Mutating a nanobody against a YbaK domain protein

The target was a YbaK/aminoacyl-tRNA synthetase-associated domain-containing protein from Motiliproteus, and the sequence used may be just one domain of it. The binder was a nanobody (VHH) of 114 residues. Every structure and binding outcome described here was predicted by computer, and none was measured.

Target sequence: MAMPIPMSEFLSNQHVDYHILKHKPTAVAAEAAQAASIPLAELARSSIVEATNFPGQLLMVLLPASHLLDFDKLKRLTDESFREVAPAQLKEIFQDVAPCGVPGLGQPFNLDMVVDQRLFQVPRVYLEDGDNTELVKLNQQQFAQLLGGLLSGDISRLPPCPTRTPIRWSTQLT

Starting nanobody: QVQLVESGGGLVQVGGSLRLSCVVSGSVSNLQSMGWYRQAPGKRREMVADISGNGRAAYAGSVKGRFTISRDNAKKTSYLQMNNVKPEDTGVYYCRLLGSGIYWGQGTQVTVSS

This is the structural model for those sequences.
Amino acid sequence: MAMPIPMSEFLSNQHVDYHILKHKPTAVAAEAAQAASIPLAELARSSIVEATNFPGQLLMVLLPASHLLDFDKLKRLTDESFREVAPAQLKEIFQDVAPCGVPGLGQPFNLDMVVDQRLFQVPRVYLEDGDNTELVKLNQQQFAQLLGGLLSGDISRLPPCPTRTPIRWSTQLT
Amino acid sequence: QVQLVESGGGLVQVGGSLRLSCVVSGSVSNLQSMGWYRQAPGKRREMVADISGNGRAAYAGSVKGRFTISRDNAKKTSYLQMNNVKPEDTGVYYCRLLGSGIYWGQGTQVTVSS
Repeated sequence: MAMPIPMSEFLSNQHVDYHILKHKPTAVAAEAAQAASIPLAELARSSIVEATNFPGQLLMVLLPASHLLDFDKLKRLTDESFREVAPAQLKEIFQDVAPCGVPGLGQPFNLDMVVDQRLFQVPRVYLEDGDNTELVKLNQQQFAQLLGGLLSGDISRLPPCPTRTPIRWSTQLT
Repeated sequence: QVQLVESGGGLVQVGGSLRLSCVVSGSVSNLQSMGWYRQAPGKRREMVADISGNGRAAYAGSVKGRFTISRDNAKKTSYLQMNNVKPEDTGVYYCRLLGSGIYWGQGTQVTVSS
């Protein structure tokens, strides 16, 4: 499979010299990061959300795959309450992508975006393009060229820690 | 640096029409959604209409079919065409911009009289 035409046209028109990182087919962001041998913090994950009080107001939220979307933080940044769009609606938004694939850029698909500030704090960012076998690799300068002018802020949180305690950490509590 | 200026408010009779304008000035890249909100005396500010950067419009149920939002990206302007106005449309109308931040205008009064 190949990058969706709207995505490839957008990147070409922006004159971004990006690289493609191929990997075996995957279904979720964590598997893609493992298959591509990249840190989760450098993989951007898209969430499509809709304003709860205003149907039809869509937003693509871009955050590190190492984090979960925090809807209270998103509300504080945007002054709107949101919920995730159902998977069935994703087909209507992204007709040229793989099943359950969500591209990492909203502009080619006419979606407004909000970006988690942590993605500007890593040396490089990998984006999904909706093809579950490849990632678009961007350095921070290229990422800022594409997304630096959009609203960004702290909109995510780390997942809860596992319930198991690492054996070695107890030596600091003696 | 970024300013939003509403205009076009005023007195309008029930069933009449009014067109509001919001002009964005200042250095703003990547304009995204522009919206219109309103606030009646003693009530919370509510969203009336929103138009995305690519022109996808959404409306509150109370105004659907009567109001139309549009934008002119070359002029950095959004418009709210208010038709068949009702007394409950009375309030201060504010424009809102999603850009590098969230920006609000000062508001323009709309008063619907019988």

Residues are numbered sequentially along each chain, with no antibody numbering scheme. The site on the target took in strand residues L58, L59 and M113, helical residues L77 and T78, and loop residues F54 to Q57, E80, Q107, N110 to D112 and G149 to L151.

In the starting model, CDR1 of the binder lay against target D112, M113, G149 and L150, while CDR2 reached target F54, G56, Q57 and N110. CDR3 rested on target T78, D112 and L151. From the binder's framework, M47 met target F54 and Q57, and Y37 hydrogen-bonded to target E80. Each variant was made from, and compared with, the best design up to that point, which I call the template.

1. Once Y59W was made, the binder was predicted to grip the target about as tightly as the template did. The CDR2 tyrosine had only grazed target F54, and tryptophan did the same. The position seemed too peripheral for a larger ring to bury any useful surface. The starting design remained the template.

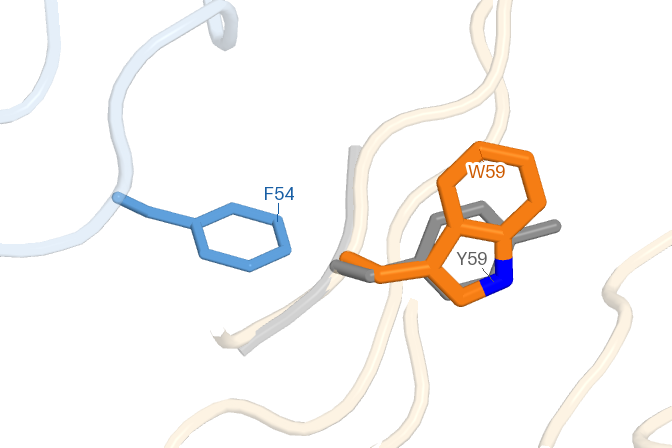
Y59W beside target F54, with the old side chain in gray, the new one in orange and the target in blue. Throughout, dashed lines are the polar contacts of just the one model drawn; the description keeps to bonds found in a majority of the models.

2. Predicted binding by the S52N+R56S+L98I variant trailed far behind that of the template. In CDR2, N52 gained a hydrogen bond to target N110, but S56 gave up the arginine's bond to the backbone of that residue. In CDR3, L98 had lain against target D112 and L151, whereas isoleucine kept only D112. Binder D50 and A58 also slipped off target F54, and binder R96 lost its bond to the backbone of target T78. These losses probably outweighed the new contacts, though no single mutation could be blamed. None was kept.

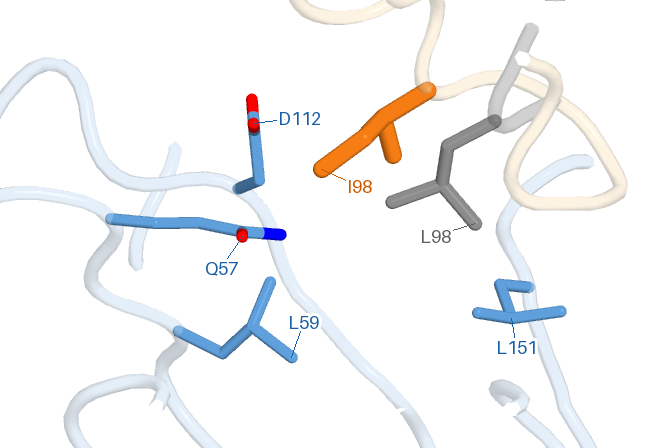
L98I with target Q57, L59, D112 and L151.

3. Under A58E+S100T+I102L, computed affinity went down sharply. In CDR2, A58 had sat against target F54 and G56, and the longer, charged glutamate retained only G56. In CDR3, T100 gained a backbone hydrogen bond with target G149, but L102 held only target T78, where isoleucine had also reached L151. Binder D50 and R56 lost contacts as well. Poorer coverage of the target's hydrophobic F54 and L151 may have cost more than the new bond supplied. The template was unchanged.

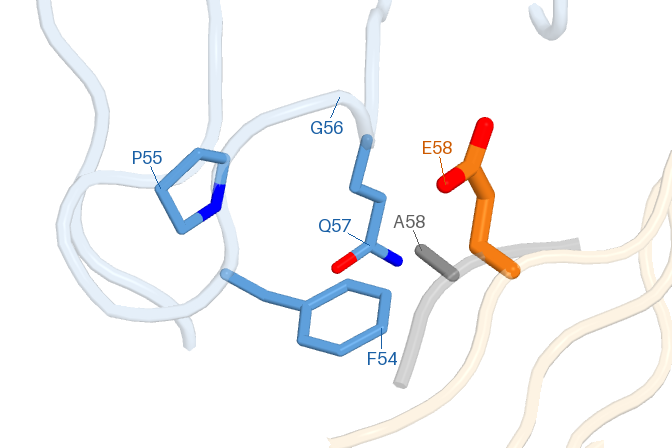
A58E with target F54, P55, G56 and Q57.

4. With G101F, the modelled binder held the target less firmly. This CDR3 position brushed target L151 whether it was glycine or phenylalanine, so the ring found no real packing. Farther off, binder D50 left target F54, and binder R56 lost its bond to the backbone of target N110. Glycine may have allowed a loop conformation that a bulky residue could not, shifting the whole binder a little. The glycine stayed.

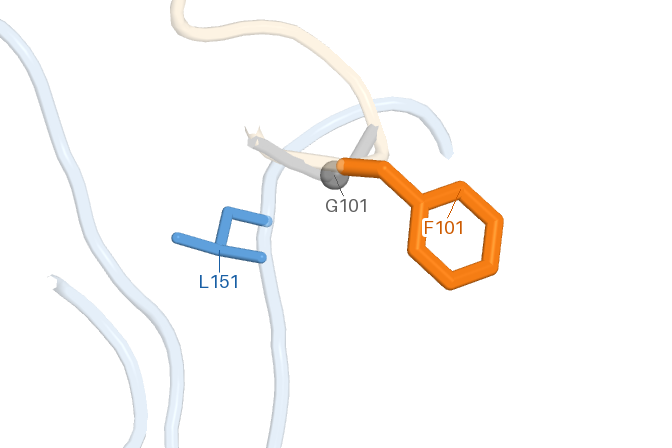
G101F near target L151.

5. Introduced into the binder, Q32K+Y59V gave a predicted affinity that was severely compromised. The variant could not be placed reliably on the target, so there were no new contacts to read. In the template, CDR1 residue Q32 lay against target D112 and L150 and hydrogen-bonded to the backbone of target M113. Lysine lacks the amide that can both donate and accept such bonds, and would have put a charge beside a leucine. Since Y59 in CDR2 only skimmed target F54, Q32K was the likelier cause, although it was not tested alone. Both mutations were dropped.

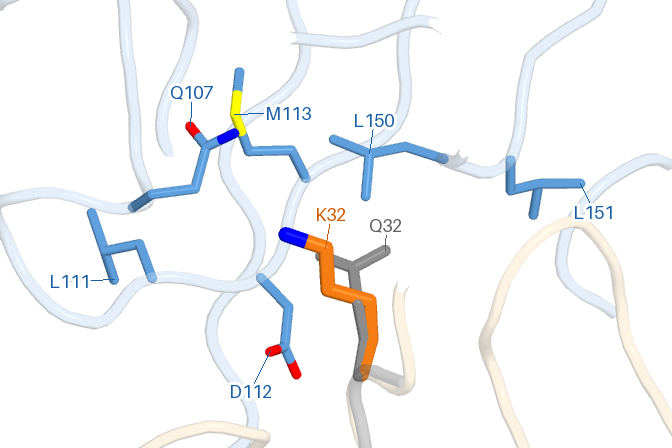
Q32K laid onto the earlier design's pose, with target residues including D112, M113 and L150.

6. Once N30G+A58N+S100D was made, the binder was expected to grip the target more tightly than the template did. In CDR2, N58 replaced the alanine's contacts with target F54 and G56 by a hydrogen bond to the G56 backbone. A short, neutral amide plausibly suited that loop better than glutamate had. In CDR1, G30 mostly withdrew from target G149 and L150, while D100 in CDR3 remained as marginal as the serine had been. Binder Y37 and N54 gained bonds to target Q57 and N110, respectively, although binder D50 and R56 lost contacts. The credit could not be divided among the three mutations, and all went into the new template.

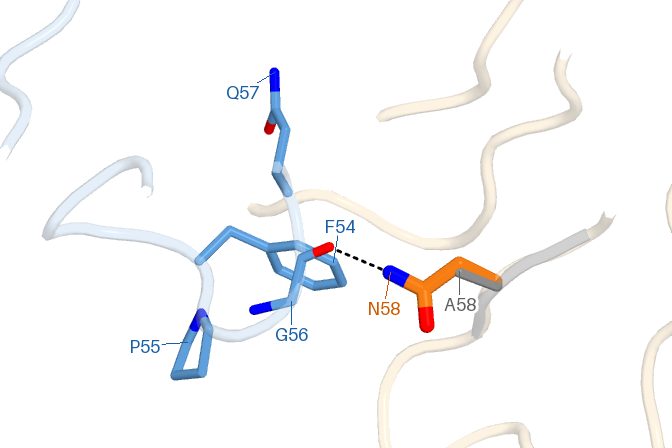
A58N with target F54, P55, G56 and Q57, the old binder laid onto the new pose.

7. Predicted binding by the S33P+R96Q+L98V variant fell far short of that of the template, and no dependable complex emerged. S33 in CDR1 had been hydrogen-bonding to target D112 through both its backbone and its side chain, which proline could not reproduce. In CDR3, valine shortened the side chain that had lain against target D112 and L151. R96, also in CDR3, only brushed target Q57 in this template, but glutamine removed its positive charge. Any of these could have contributed, and the variant was discarded.

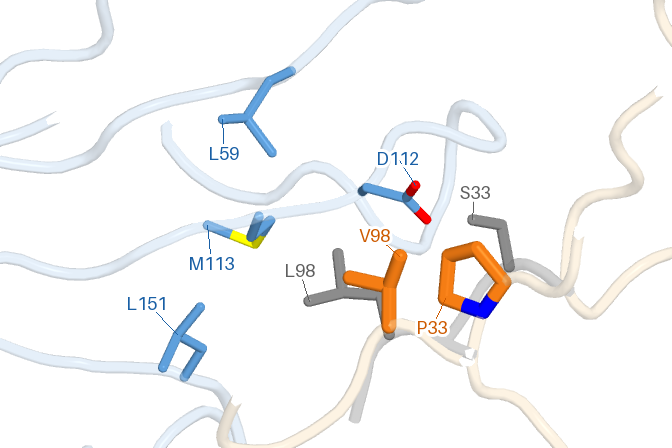
L98V and S33P laid onto the earlier design's pose, with target L59, D112, M113 and L151.

8. Under S33P alone, computed affinity again dropped steeply, with no credible placement on the target. This mutation was therefore enough to account for the previous result, which left the effects of R96Q and L98V unknown. Proline has neither a backbone NH nor a hydroxyl to offer the carboxylate of target D112, and it may also have distorted CDR1. Serine was retained.

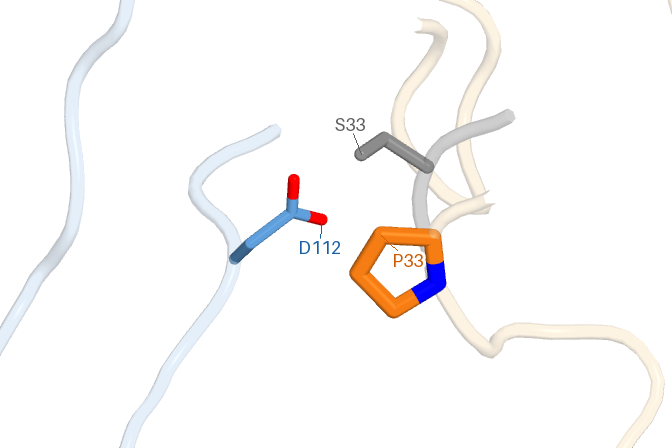
S33P beside target D112.

9. With S33D, the binder was predicted to hold the target far less firmly, and the model found no convincing arrangement of the pair. Aspartate preserved the backbone NH but replaced the serine hydroxyl with a negative charge facing target D112. Repulsion between the carboxylates, along with the loss of a side-chain donor, was the natural explanation. The template stood.

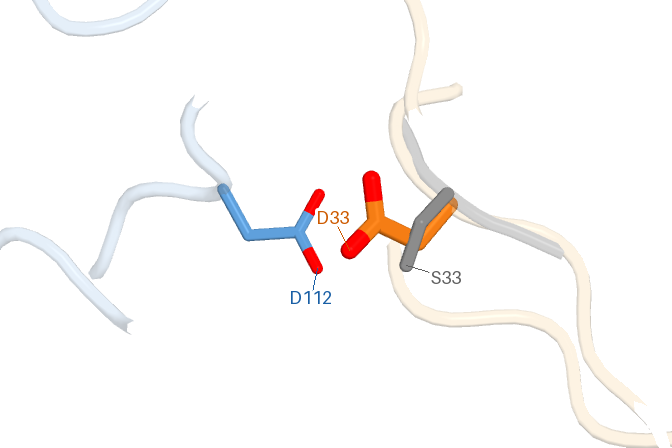
S33D laid onto the earlier design's pose, beside target D112.

10. Introduced together, L98N+I102Q gave a modelled affinity that was greatly reduced, and the binder's position became uncertain. In the template, these CDR3 residues both rested on target L151, with L98 also against target D112 and I102 against target T78. Amides are costly to bury against a leucine, so the pair probably dismantled a small hydrophobic cluster. Their separate effects were not resolved, and neither was carried forward.

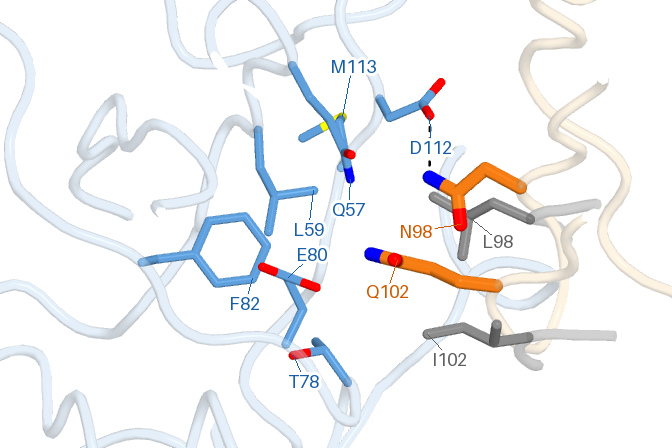
I102Q and L98N with target residues including L59, T78, E80 and D112.

11. Once G30N+L31M+S33N was made in CDR1, the binder was predicted to grip more loosely than the template. N30 restored contact with target G149 and L150, and position 31 made no steady target contact as either leucine or methionine. N33 kept the hydrogen bonding to target D112 and also lay closer against it. The complex thus survived with a neutral donor at 33, as it had not with proline or aspartate. The contacts did not explain the decline, and the template was kept.

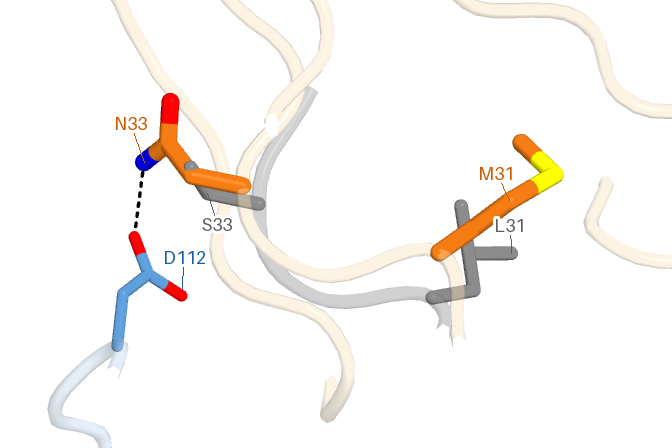
S33N and L31M, shown with target D112.

12. Computed binding by the Q32I+S52I variant lagged far behind that of the template, with no trustworthy binding geometry. Isoleucine at 32 in CDR1 could not supply the glutamine's side-chain bond to the backbone of target M113. At 52 in CDR2, it put a bulky hydrocarbon where serine had sat against the polar target N110. Either might have been harmful, though this was the second variant to lose its footing when Q32 was replaced. Both were rejected.

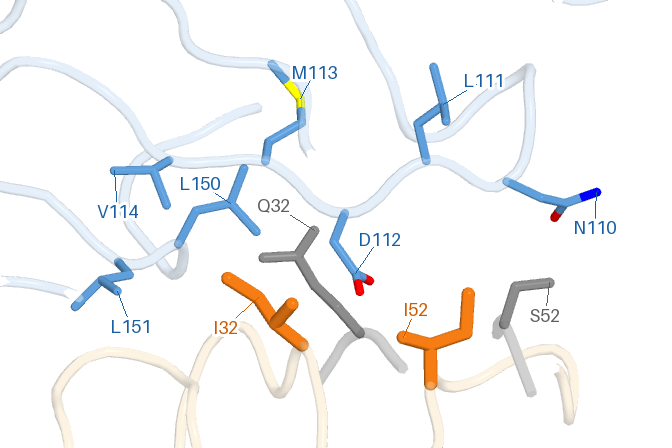
Q32I and S52I with target residues including N110, D112, M113 and L150.

13. Under S52T+G99A, predicted affinity went up. In CDR2, T52 touched target N110 and D112 only lightly, where serine had lain against N110. In CDR3, A99 preserved the glycine's backbone hydrogen bond with target L151. The gains appeared elsewhere in CDR2, as D50 bonded to target Q57, R56 to the backbone of target N110, and N58 to the backbone of target P55. The added methyl groups may have steadied the loops in a favorable shape, but neither mutation was isolated. This variant became the template.

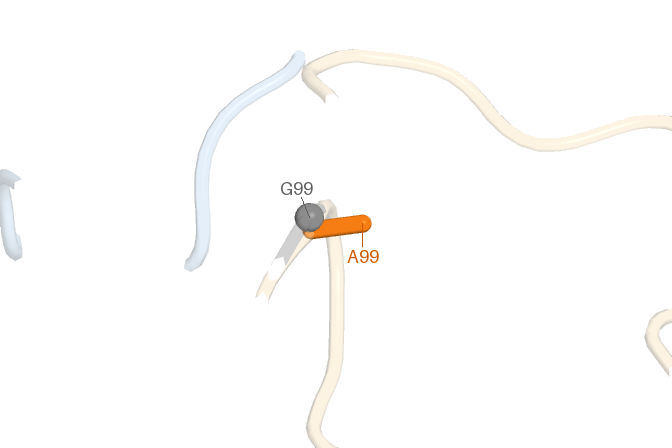
G99A, with no target residue close enough to be drawn.

14. With G53R, the binder held the target more firmly in the prediction. The CDR2 glycine had made no steady contact, and arginine merely grazed target N110. The gain belonged to this one mutation, yet the contacts did not account for it. A stiffer loop or long-range attraction to an acidic residue such as target D112 was possible, but only a guess. R53 joined the template.

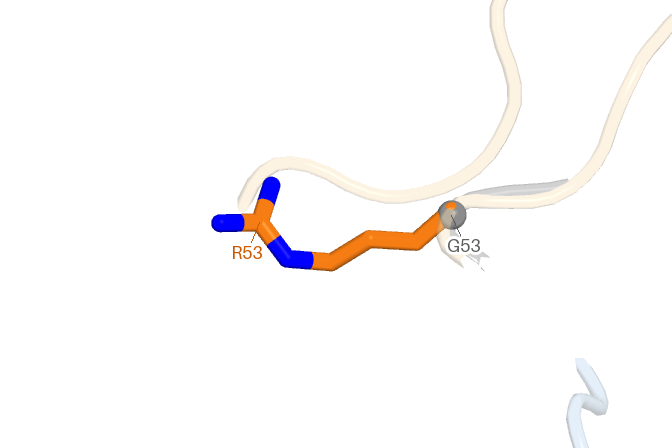
G53R, with no target residue near enough to be shown.

15. Introduced into the binder, G30N+T52S gave a computed affinity that was diminished. Both mutations restored starting residues. In CDR1, N30 settled against target G149, which glycine had only brushed. In CDR2, T52 was by now hydrogen-bonded to target N110, and serine kept that bond, so the contacts offered no clear cause. Both variants that restored N30 had fared worse, hinting at a preference for glycine, but each carried other mutations. The template was left as it was.

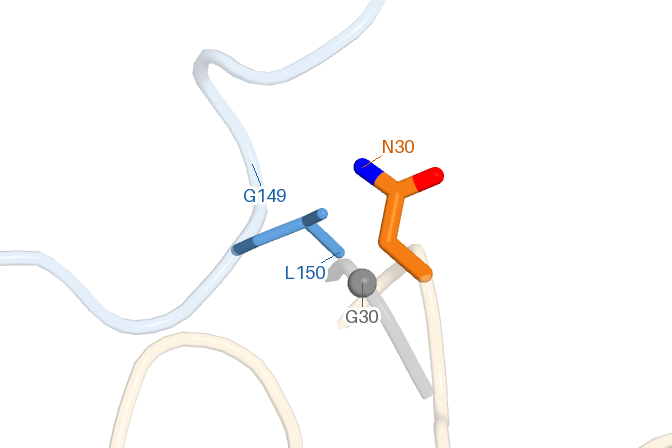
G30N with target G149 and L150.

The best design overall was variant 14, which carried N30G+S52T+G53R+A58N+G99A+S100D. It was predicted to bind far better than the starting nanobody, and its interface was modelled with confidence.

Final nanobody: QVQLVESGGGLVQVGGSLRLSCVVSGSVSGLQSMGWYRQAPGKRREMVADITRNGRANYAGSVKGRFTISRDNAKKTSYLQMNNVKPEDTGVYYCRLLADGIYWGQGTQVTVSS

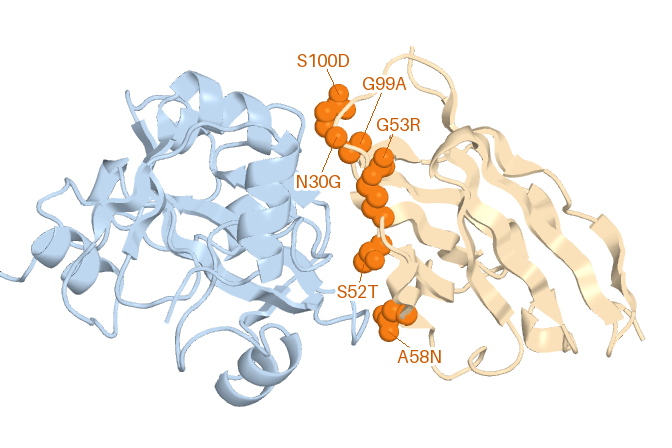
The whole final complex, with the target in pale blue, the binder in pale orange and the side chains that differ from the start as orange spheres.

Taken together, the predictions favored a binder that met this target with well-placed hydrogen bonds around a small hydrophobic cluster. The clearest requirement was a small, neutral donor at binder position 33, with serine the best of those tried, facing target D112. Beside it, binder Q32 supplied an amide for the backbone of target M113. In CDR3, the favored arrangement had aliphatic L98 and I102 against target L151, with alanine at 99 keeping the backbone bond to that residue.

In CDR2, the predictions favored polar side chains: T52, N54 and R56 around target N110, D50 at target Q57, and N58 along target P55 and G56. Arginine was preferred to glycine at binder position 53, for reasons that remained unclear. The final model also had binder Y37 and M47 covering target F54, binder Y37 bonding to target Q57 and E80, binder R96 forming a salt bridge with target E80, and binder S29 bonding to the backbone of target G149.

In the binder, the predictions argued most directly against proline or aspartate at 33 and phenylalanine at 101. On the weaker evidence of combined mutations, they also discouraged replacing Q32, making 98 and 102 polar, placing a bulky hydrophobe at 52 or glutamate at 58, and restoring asparagine at 30.